Designing a nanobody against an anti-sigma factor antagonist

The target is an anti-sigma factor antagonist from Streptomycetaceae, or possibly one domain of it. All structures and binding effects described here are computed, and none has been tested experimentally.

Target sequence: MVIQGASGYGNGDADGQRFSVSVRPGVETVVVALSGELDHDTAAPLRDALEEAVSSGARRVLADCTGLSFCDSTGLNALLQARLAAEGTGARLELAALQPVVARMFQIAGADEVFRTYESLDEALAQD

Starting nanobody sequence: EVQLVESGGGLVQAGGSLRLSCVASGITKLPHFMAWYRQPPGNERDWVATIGRKITSYADSVKGRFTVSRDNAKNTLYLQMNSLEPEDTATYYCWDQKNNIWGQGTLVTVSS

Modelled complex:
């Protein structure tokens, strides 16, 4: 089967989209970088990237939320489902660099202690 | 033993195009994630593009100009590079995430 980036674009690289995802795999950690506004209308690329990251065999999926400017309950649910899927394989899903507005939404939704979080991507990547 | 061999590099004028290939041997199919990296002269190796089952991702510096693709029947990964700039001059490597194997690289030189 030929898999081609036919548009010259991948998840997270299309101009004008409200939400995009960029995946940079490593041996132990797959970094999934989020950019823009995550809601019901934009969640499909995130679900695809997280599914591939969890299925890759890596022991850790790290969602880089530096560019995540908005997340509603649909976006939070996508992250929660990915965390459960990762645990089912013996892996873990962690978050880095949540913006204050998104961290507040997680707190209001009662999800602030569900995820292991880091203040920055660099801090998360420095973990042993 | 898995081995990756890149080819297709060469000298090209700015604005030109090249297509790189990475042939994988020692496996029955390409692994889930593969990637292209590049190492400019005197610099560190930089990520260029990722391809998975459903997804592709690109470094900002190459978006809209480079396209990664794969032919699973041939166990081959491709990088189509258009609108090349002198800053794209580098040795290009393919990488197999599952086995953590690098190819030996193919040199691309873009002249002004």
């Amino acid at each position: 089967m030929v898999i081609q980036g036919a548009s010259g674009y991948g998840n997270g690289d299309a101009d004008g989209q409200r939400f995009s995802v960029s995946v940079r795999p490593g041996v132990e950690t797959v970094v999934v970088a989020l950019s823009g506004e995550l809601d019901h209308d934009t969640a499909a690329p995130l679900r695809d990237a997280l599914e591939e990251a969890v299925s890759s065999g890596a022991r850790r999926v790290l969602a880089d939320c530096t560019g995540l400017s908005f997340c509603d309950s649909t976006g939070l649910n996508a992250l929660l489902q990915a965390r459960l899927a990762a645990e089912g394989t013996g892996a873990r899903l962690e978050l880095a660099a949540l913006q204050p507005v998104v961290a507040r939404m997680f707190q209001i939704a009662g999800a602030d202690e569900v995820f292991r979080t880091y203040e920055s991507l660099d801090e998360a990547l420095a973990q042993d | 033993e898995v081995q990756l061999v890149e080819s297709g590099g060469g000298l090209v004028q700015a604005g030109g195009s090249l297509r790189l290939s990475c042939v994988a041997s020692g496996i029955t199919k390409l692994p889930h994630f593969m990637a292209w990296y590049r190492q400019p002269p005197g610099n560190e190796r930089d990520w260029v593009a990722t391809i998975g089952r459903k997804i592709t991702s690109y470094a900002d510096s190459v978006k809209g100009r480079f396209t990664v693709s794969r032919d699973n029947a041939k166990n081959t990964l491709y990088l189509q590079m258009n609108s090349l700039e002198p800053e794209d001059t580098a040795t290009y490597y393919c990488w197999d995430q599952k086995n953590n194997i690098w190819g030996q690289g193919t040199l691309v030189t873009v002249s002004s």

Numbering is sequential along each chain, rather than by an antibody scheme. The site combines a largely nonpolar patch, formed by target V23, P25, V30 and A53, with a helix bearing the acidic D48, E51 and E52. In the starting nanobody, F33 of CDR1 covers the patch. From CDR2, K54 forms salt bridges with target D48 and E51, while T50 and S57 hydrogen-bond to the backbone of target V23. From CDR3, W95 and Q97 meet the target's turn around P25 and G26.

1. With R53Y, K54S and Y58W in place in CDR2, the binder is predicted to underperform the starting design by a wide margin. Y53 keeps the backbone hydrogen bond to target E52, and W58 gains packing and a hydrogen bond at target G10. S54 bonds to target E52 but cannot reproduce the lysine's salt bridges to D48 and E51. Losing a positive charge beside this acidic helix may outweigh the gains.

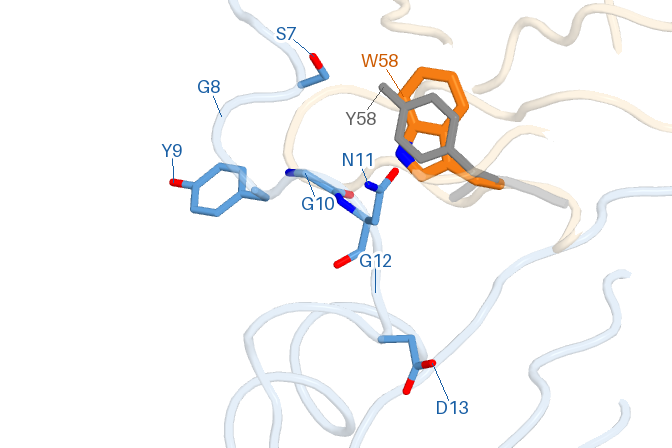
Y58W beside target G10 and its neighbors, with the old side chain gray, the new one orange and target residues blue. The close-ups each come from a single predicted structure, whose polar contacts are dashed; the text follows the consensus of the predictions, so the two can differ.

2. With S57Y and Y58R in CDR2, the predicted affinity falls. Y57 spreads over target G12 and V21 to V23, and R58 makes a new salt bridge with target D13. However, the serine's hydrogen bond to target V23 disappears, the binder shifts, and its K54 loses the bridge to target D48. The new contacts apparently do not repay these losses, so the starting design is retained.

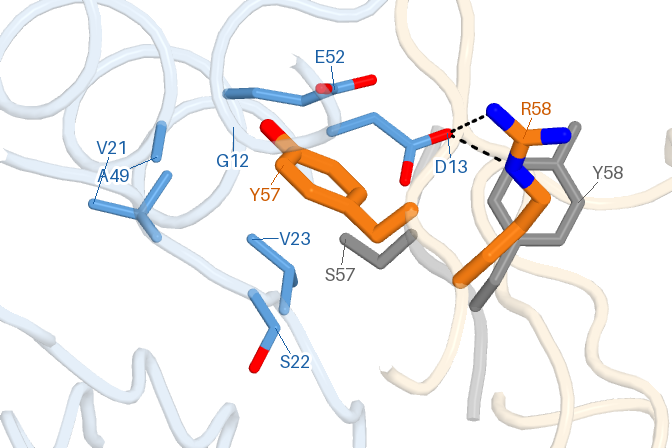
S57Y and Y58R with target G12, D13 and V21 to V23.

3. H32G in CDR1 and K54R in CDR2, when compared with the starting design, produce tighter predicted binding. Glycine gives up the histidine's contacts with target E52 and S55. R54 preserves the salt bridges to target D48 and E51 and also packs against D48, while the binder shifts and its Q97 reaches target P25. Either edit could be responsible, and both are carried forward in the best design so far.

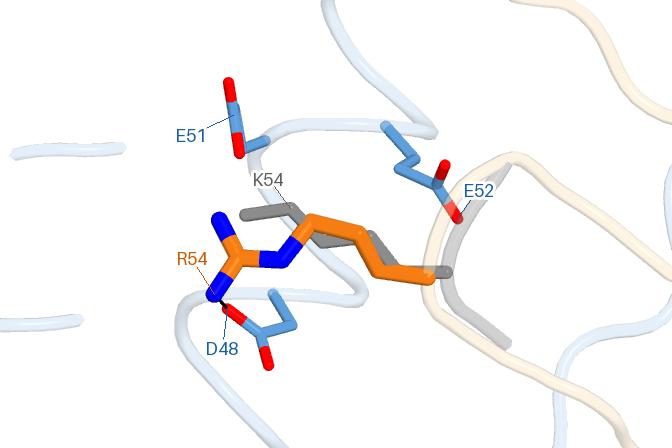
K54R beside target D48, E51 and E52.

4. With F33W in CDR1 and N100F in CDR3, the binder is predicted to fall far short of the best design so far. F100 rests against target V27, as the asparagine did. W33, although larger than phenylalanine, loses target P25, V30 and S56. The binder shifts, and its R54 loses the bridge to target E51, suggesting that the bigger ring fits the patch poorly.

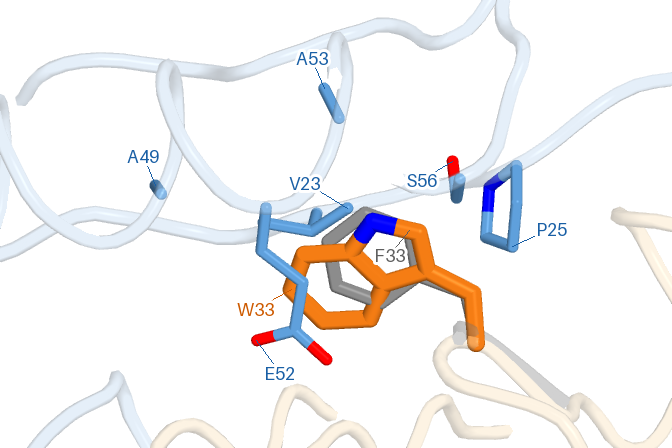
F33W near target V23, P25, E52 and A53, with the old binder superimposed on the new pose.

5. With R53G and I55S in CDR2 and Q97P in CDR3, the computed affinity drops sharply. Serine lacks the nonpolar bulk that I55 laid against target V23 and D48, and proline lacks the amide with which Q97 could bond to target G26. The binder adopts a different pose, with G53 at target A109 and P97 against target L80, R83 and V114. No single edit can be blamed.

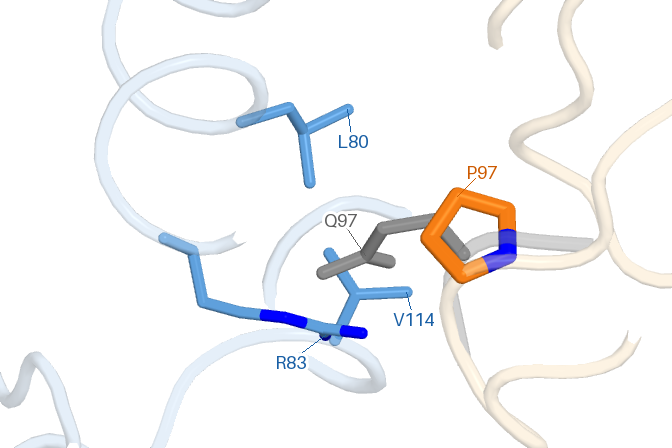
Q97P with target L80, R83 and V114, the old binder being overlaid on the new pose.

6. G52N in CDR2 and W95L in CDR3 produce much looser predicted binding than the best design so far. The binder again settles elsewhere, with N52 only grazing target L80 and A109, and L95 grazing target L84. Leucine may be too small to replace the tryptophan ring on target P25 and G26. Alternatively, a side chain may not fit where the binder's glycine lay close to target E52.

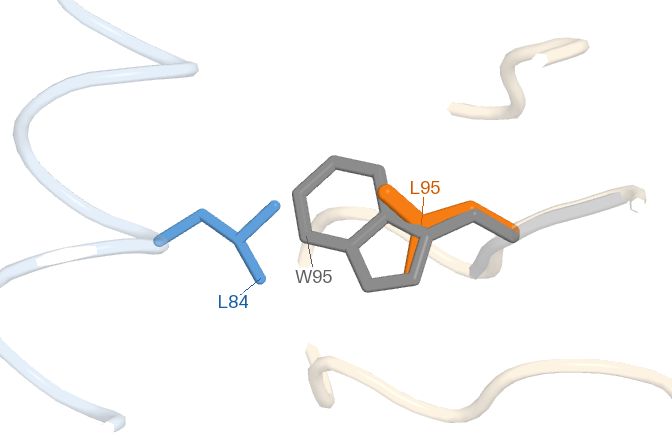
W95L near target L84, with the old binder superimposed on the new pose.

7. With F33N in CDR1 and R53H in CDR2, the binder appears in the model to be far weaker than the best design so far. H53 retains the backbone hydrogen bond to target E52. Small, polar N33, however, merely brushes target E52 and S56, giving up the packing on V23, P25, V30 and A53, and the pose shifts. Uncovering this nonpolar patch is the likelier cause.

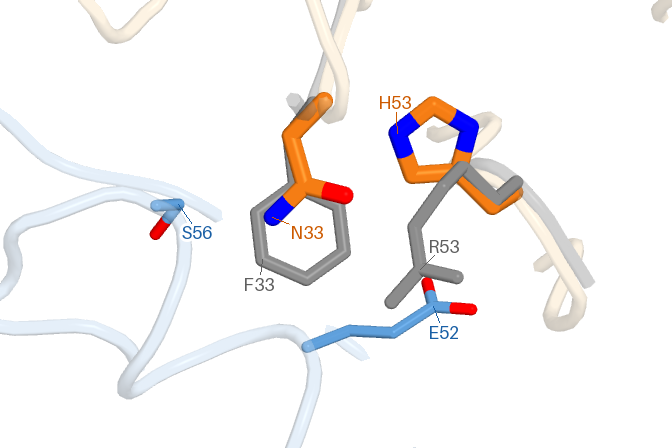
F33N and R53H near target E52 and S56, with the old binder overlaid on the new pose.

8. With W95T and Q97L in CDR3, the predicted affinity falls steeply. The model cannot place this variant reliably, so its contacts cannot be interpreted. The edits remove both the broad ring that covered target P25 and G26 and the amide that bonded to the G26 backbone, which plausibly leaves CDR3 with little grip on the turn.

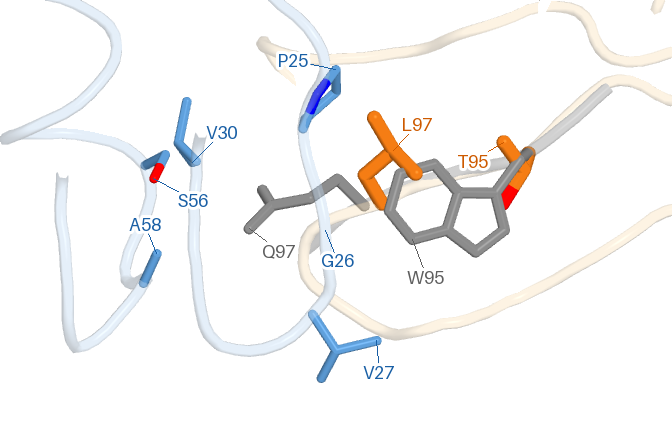
W95T and Q97L, laid onto the earlier design's pose beside target P25, G26 and V27.

9. R54Y and I55N in CDR2, set against the best design so far, give looser predicted binding. Y54 packs against target D48 and E52 and hydrogen-bonds to E51, but a neutral ring makes no salt bridges. N55 loses the isoleucine's packing on target V23 and D48, and the binder shifts. Lost charge and lost nonpolar contact may both contribute.

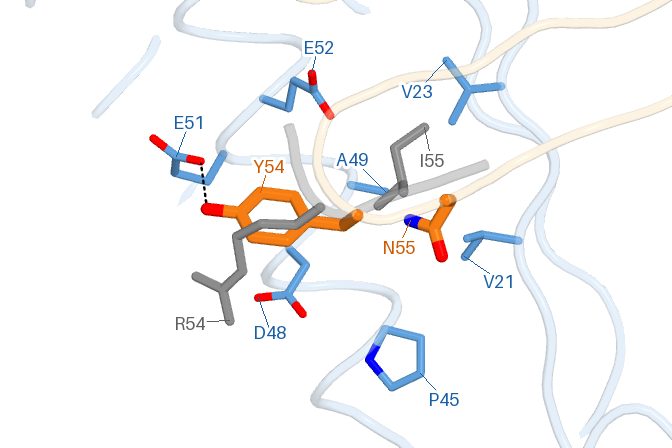
R54Y and I55N with target V23, D48, E51 and E52.

10. With R54K in CDR2 and Q97Y in CDR3, the binder is predicted to outbind the best design so far. Y97 keeps the glutamine's contacts with target P25 and G26 and extends across target V30, S56 and A58. Framework Y37 of the binder also gains a hydrogen bond to the backbone of target P25. K54 remains against target D48 but without the salt bridges, so the tyrosine's wider coverage is the more plausible source of the gain. Both edits are kept.

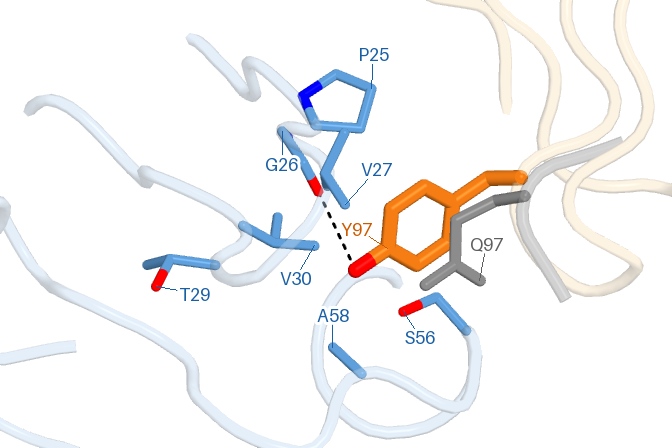
Q97Y among target P25, G26, V30, S56 and A58.

11. With F33L in CDR1 and G52E in CDR2, the computed affinity is greatly reduced, and no dependable pose emerges. Leucine is nonpolar but lacks the flat ring that lay on target V23 and P25. Glutamate adds bulk and negative charge where the binder's glycine approached target E52, inviting repulsion. Either could account for the result.

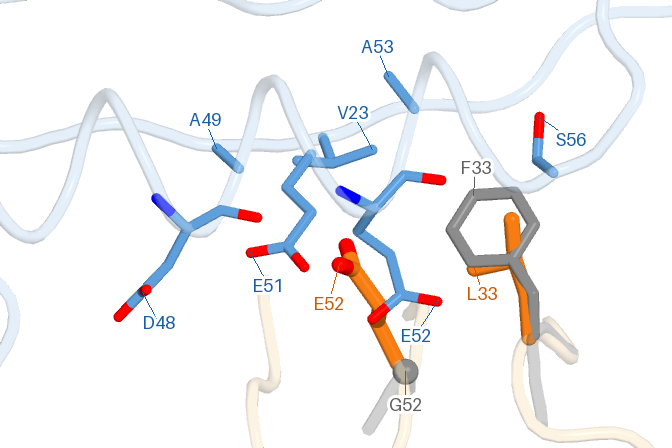
F33L and G52E, placed on the earlier design's pose near target V23, D48, E51 and E52.

12. T50S in CDR2 and Y97D in CDR3 yield much looser predicted binding than the best design so far. S50 reproduces the threonine's contacts with target V23 and P25. D97 loses the tyrosine's packing and hydrogen bond, making only glancing contact with target G26 and S56, and the pose shifts. A short, charged side chain seems a poor match for this largely nonpolar surface.

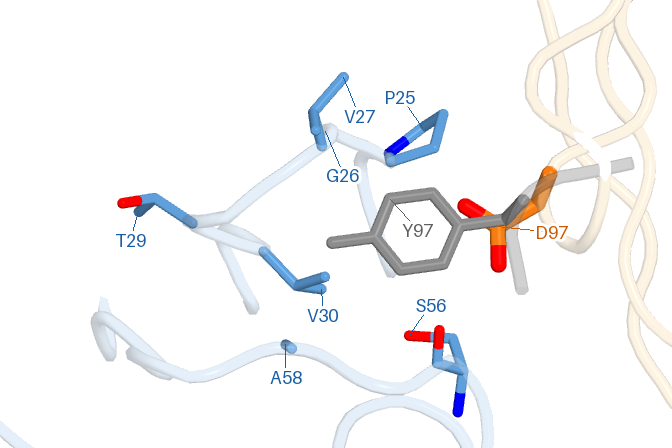
Y97D near target P25, G26, V30 and S56.

13. With T28I in CDR1 and K54R and T56I in CDR2, the binder is predicted to surpass the best design so far. R54 restores the salt bridge to target D48, and I56 packs against target G5, where threonine had no stable contact. In the binder's framework, R70 now makes a backbone hydrogen bond with target I3, and D71 meets target V2. Position 28 has no lasting target contact before or after. The edits' separate contributions are unknown, and all three are carried forward.

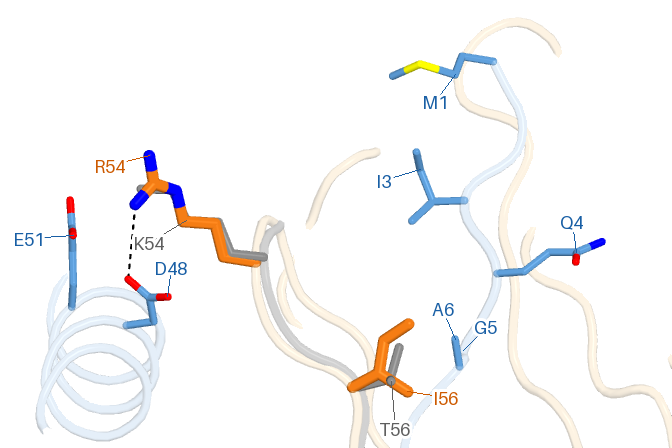
K54R and T56I with target I3, G5, D48 and E51.

14. With F33S in CDR1 and K98L in CDR3, the expected affinity drops a long way. L98 packs against target S56, which the lysine hardly reached. S33 offers a hydrogen bond to target E52 in place of the ring's broad packing, and binder W47 and S57 lose their packing on target V23. The polar bond appears a poor exchange for covering the patch.

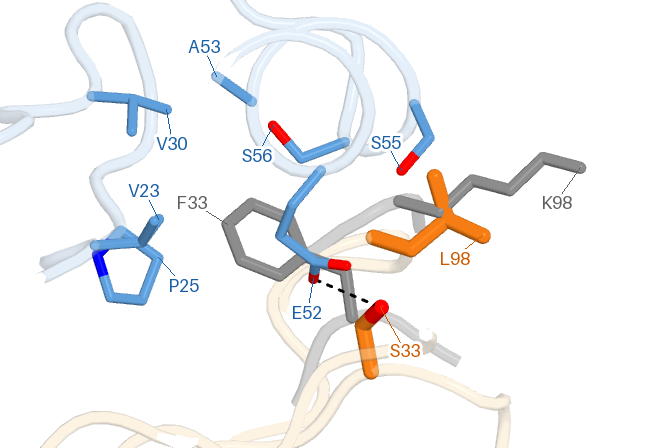
F33S and K98L with target V23, P25, E52 and S56.

15. G32Y in CDR1 and T50Y in CDR2, relative to the best design so far, produce far looser predicted binding. Y32 finds no stable partner. Y50 packs against target V23, P25 and E52 and bonds to E52, but forfeits the threonine's hydrogen bond to the V23 backbone. Binder F33 simultaneously loses target V23, P25 and V30, suggesting that the new ring at 50 crowds it off the patch.

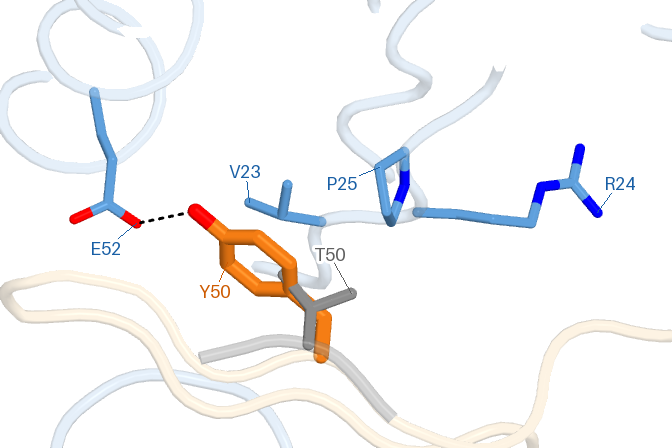
T50Y beside target V23, R24, P25 and E52.

16. With S57A in CDR2 and Y97A in CDR3, the binder is predicted to trail the best design so far by a large margin. The edits remove the hydroxyl available to bond with target V23 and the ring that covered target P25, V30, S56 and A58. The binder takes a different pose, with A97 at target R83 and V114, perhaps because both ends of its original footprint are weakened.

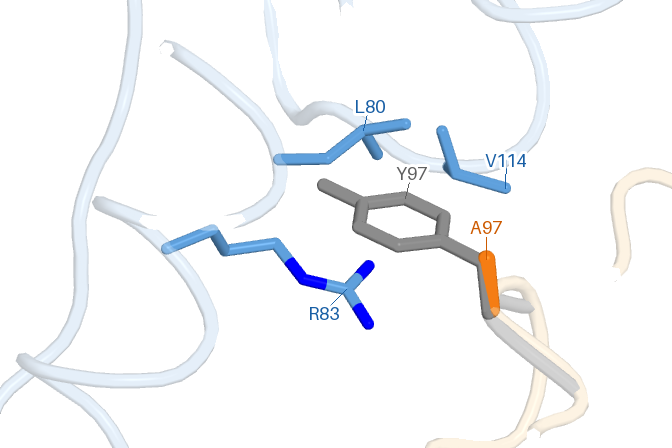
Y97A with target L80, R83 and V114, the old binder being superimposed on the new pose.

The best design overall is variant 13, which carries T28I, H32G, K54R, T56I and Q97Y. It is predicted to bind far better than the starting nanobody, with a confidently modeled interface.

Final sequence: EVQLVESGGGLVQAGGSLRLSCVASGIIKLPGFMAWYRQPPGNERDWVATIGRRIISYADSVKGRFTVSRDNAKNTLYLQMNSLEPEDTATYYCWDYKNNIWGQGTLVTVSS

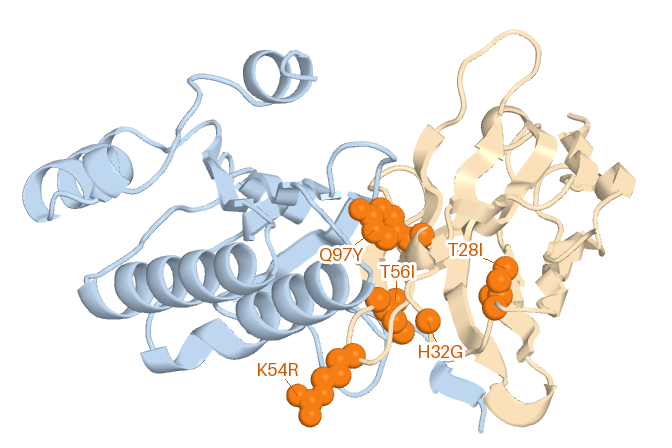
The final complex, with the target pale blue, the binder pale orange and side chains that differ from the start shown as orange spheres.

Because edits always came in groups, the preferences at individual positions are inferences. The predictions favor aromatic coverage of the target surface around V23, P25 and V30, supplied by binder F33, W95 and Y97. Phenylalanine seems the best fit at 33, since variants with larger, smaller or polar replacements all fare much worse in the models. Beside this core, the predictions favor small hydroxyl-bearing residues at binder 50 and 57, which bond to the backbone of target V23, and isoleucine at 55. At 54 they favor arginine or lysine, facing target D48. Binder I56 and the nearby framework extend the interface to the target's N-terminal residues.

The predictions argue against bulky rings at binder 50 or 57, neutral residues at 54, replacing the glycine at 52, and shrinking the aromatic side chains at 95 or 97. New peripheral contacts do not appear to compensate for disturbing the central patch.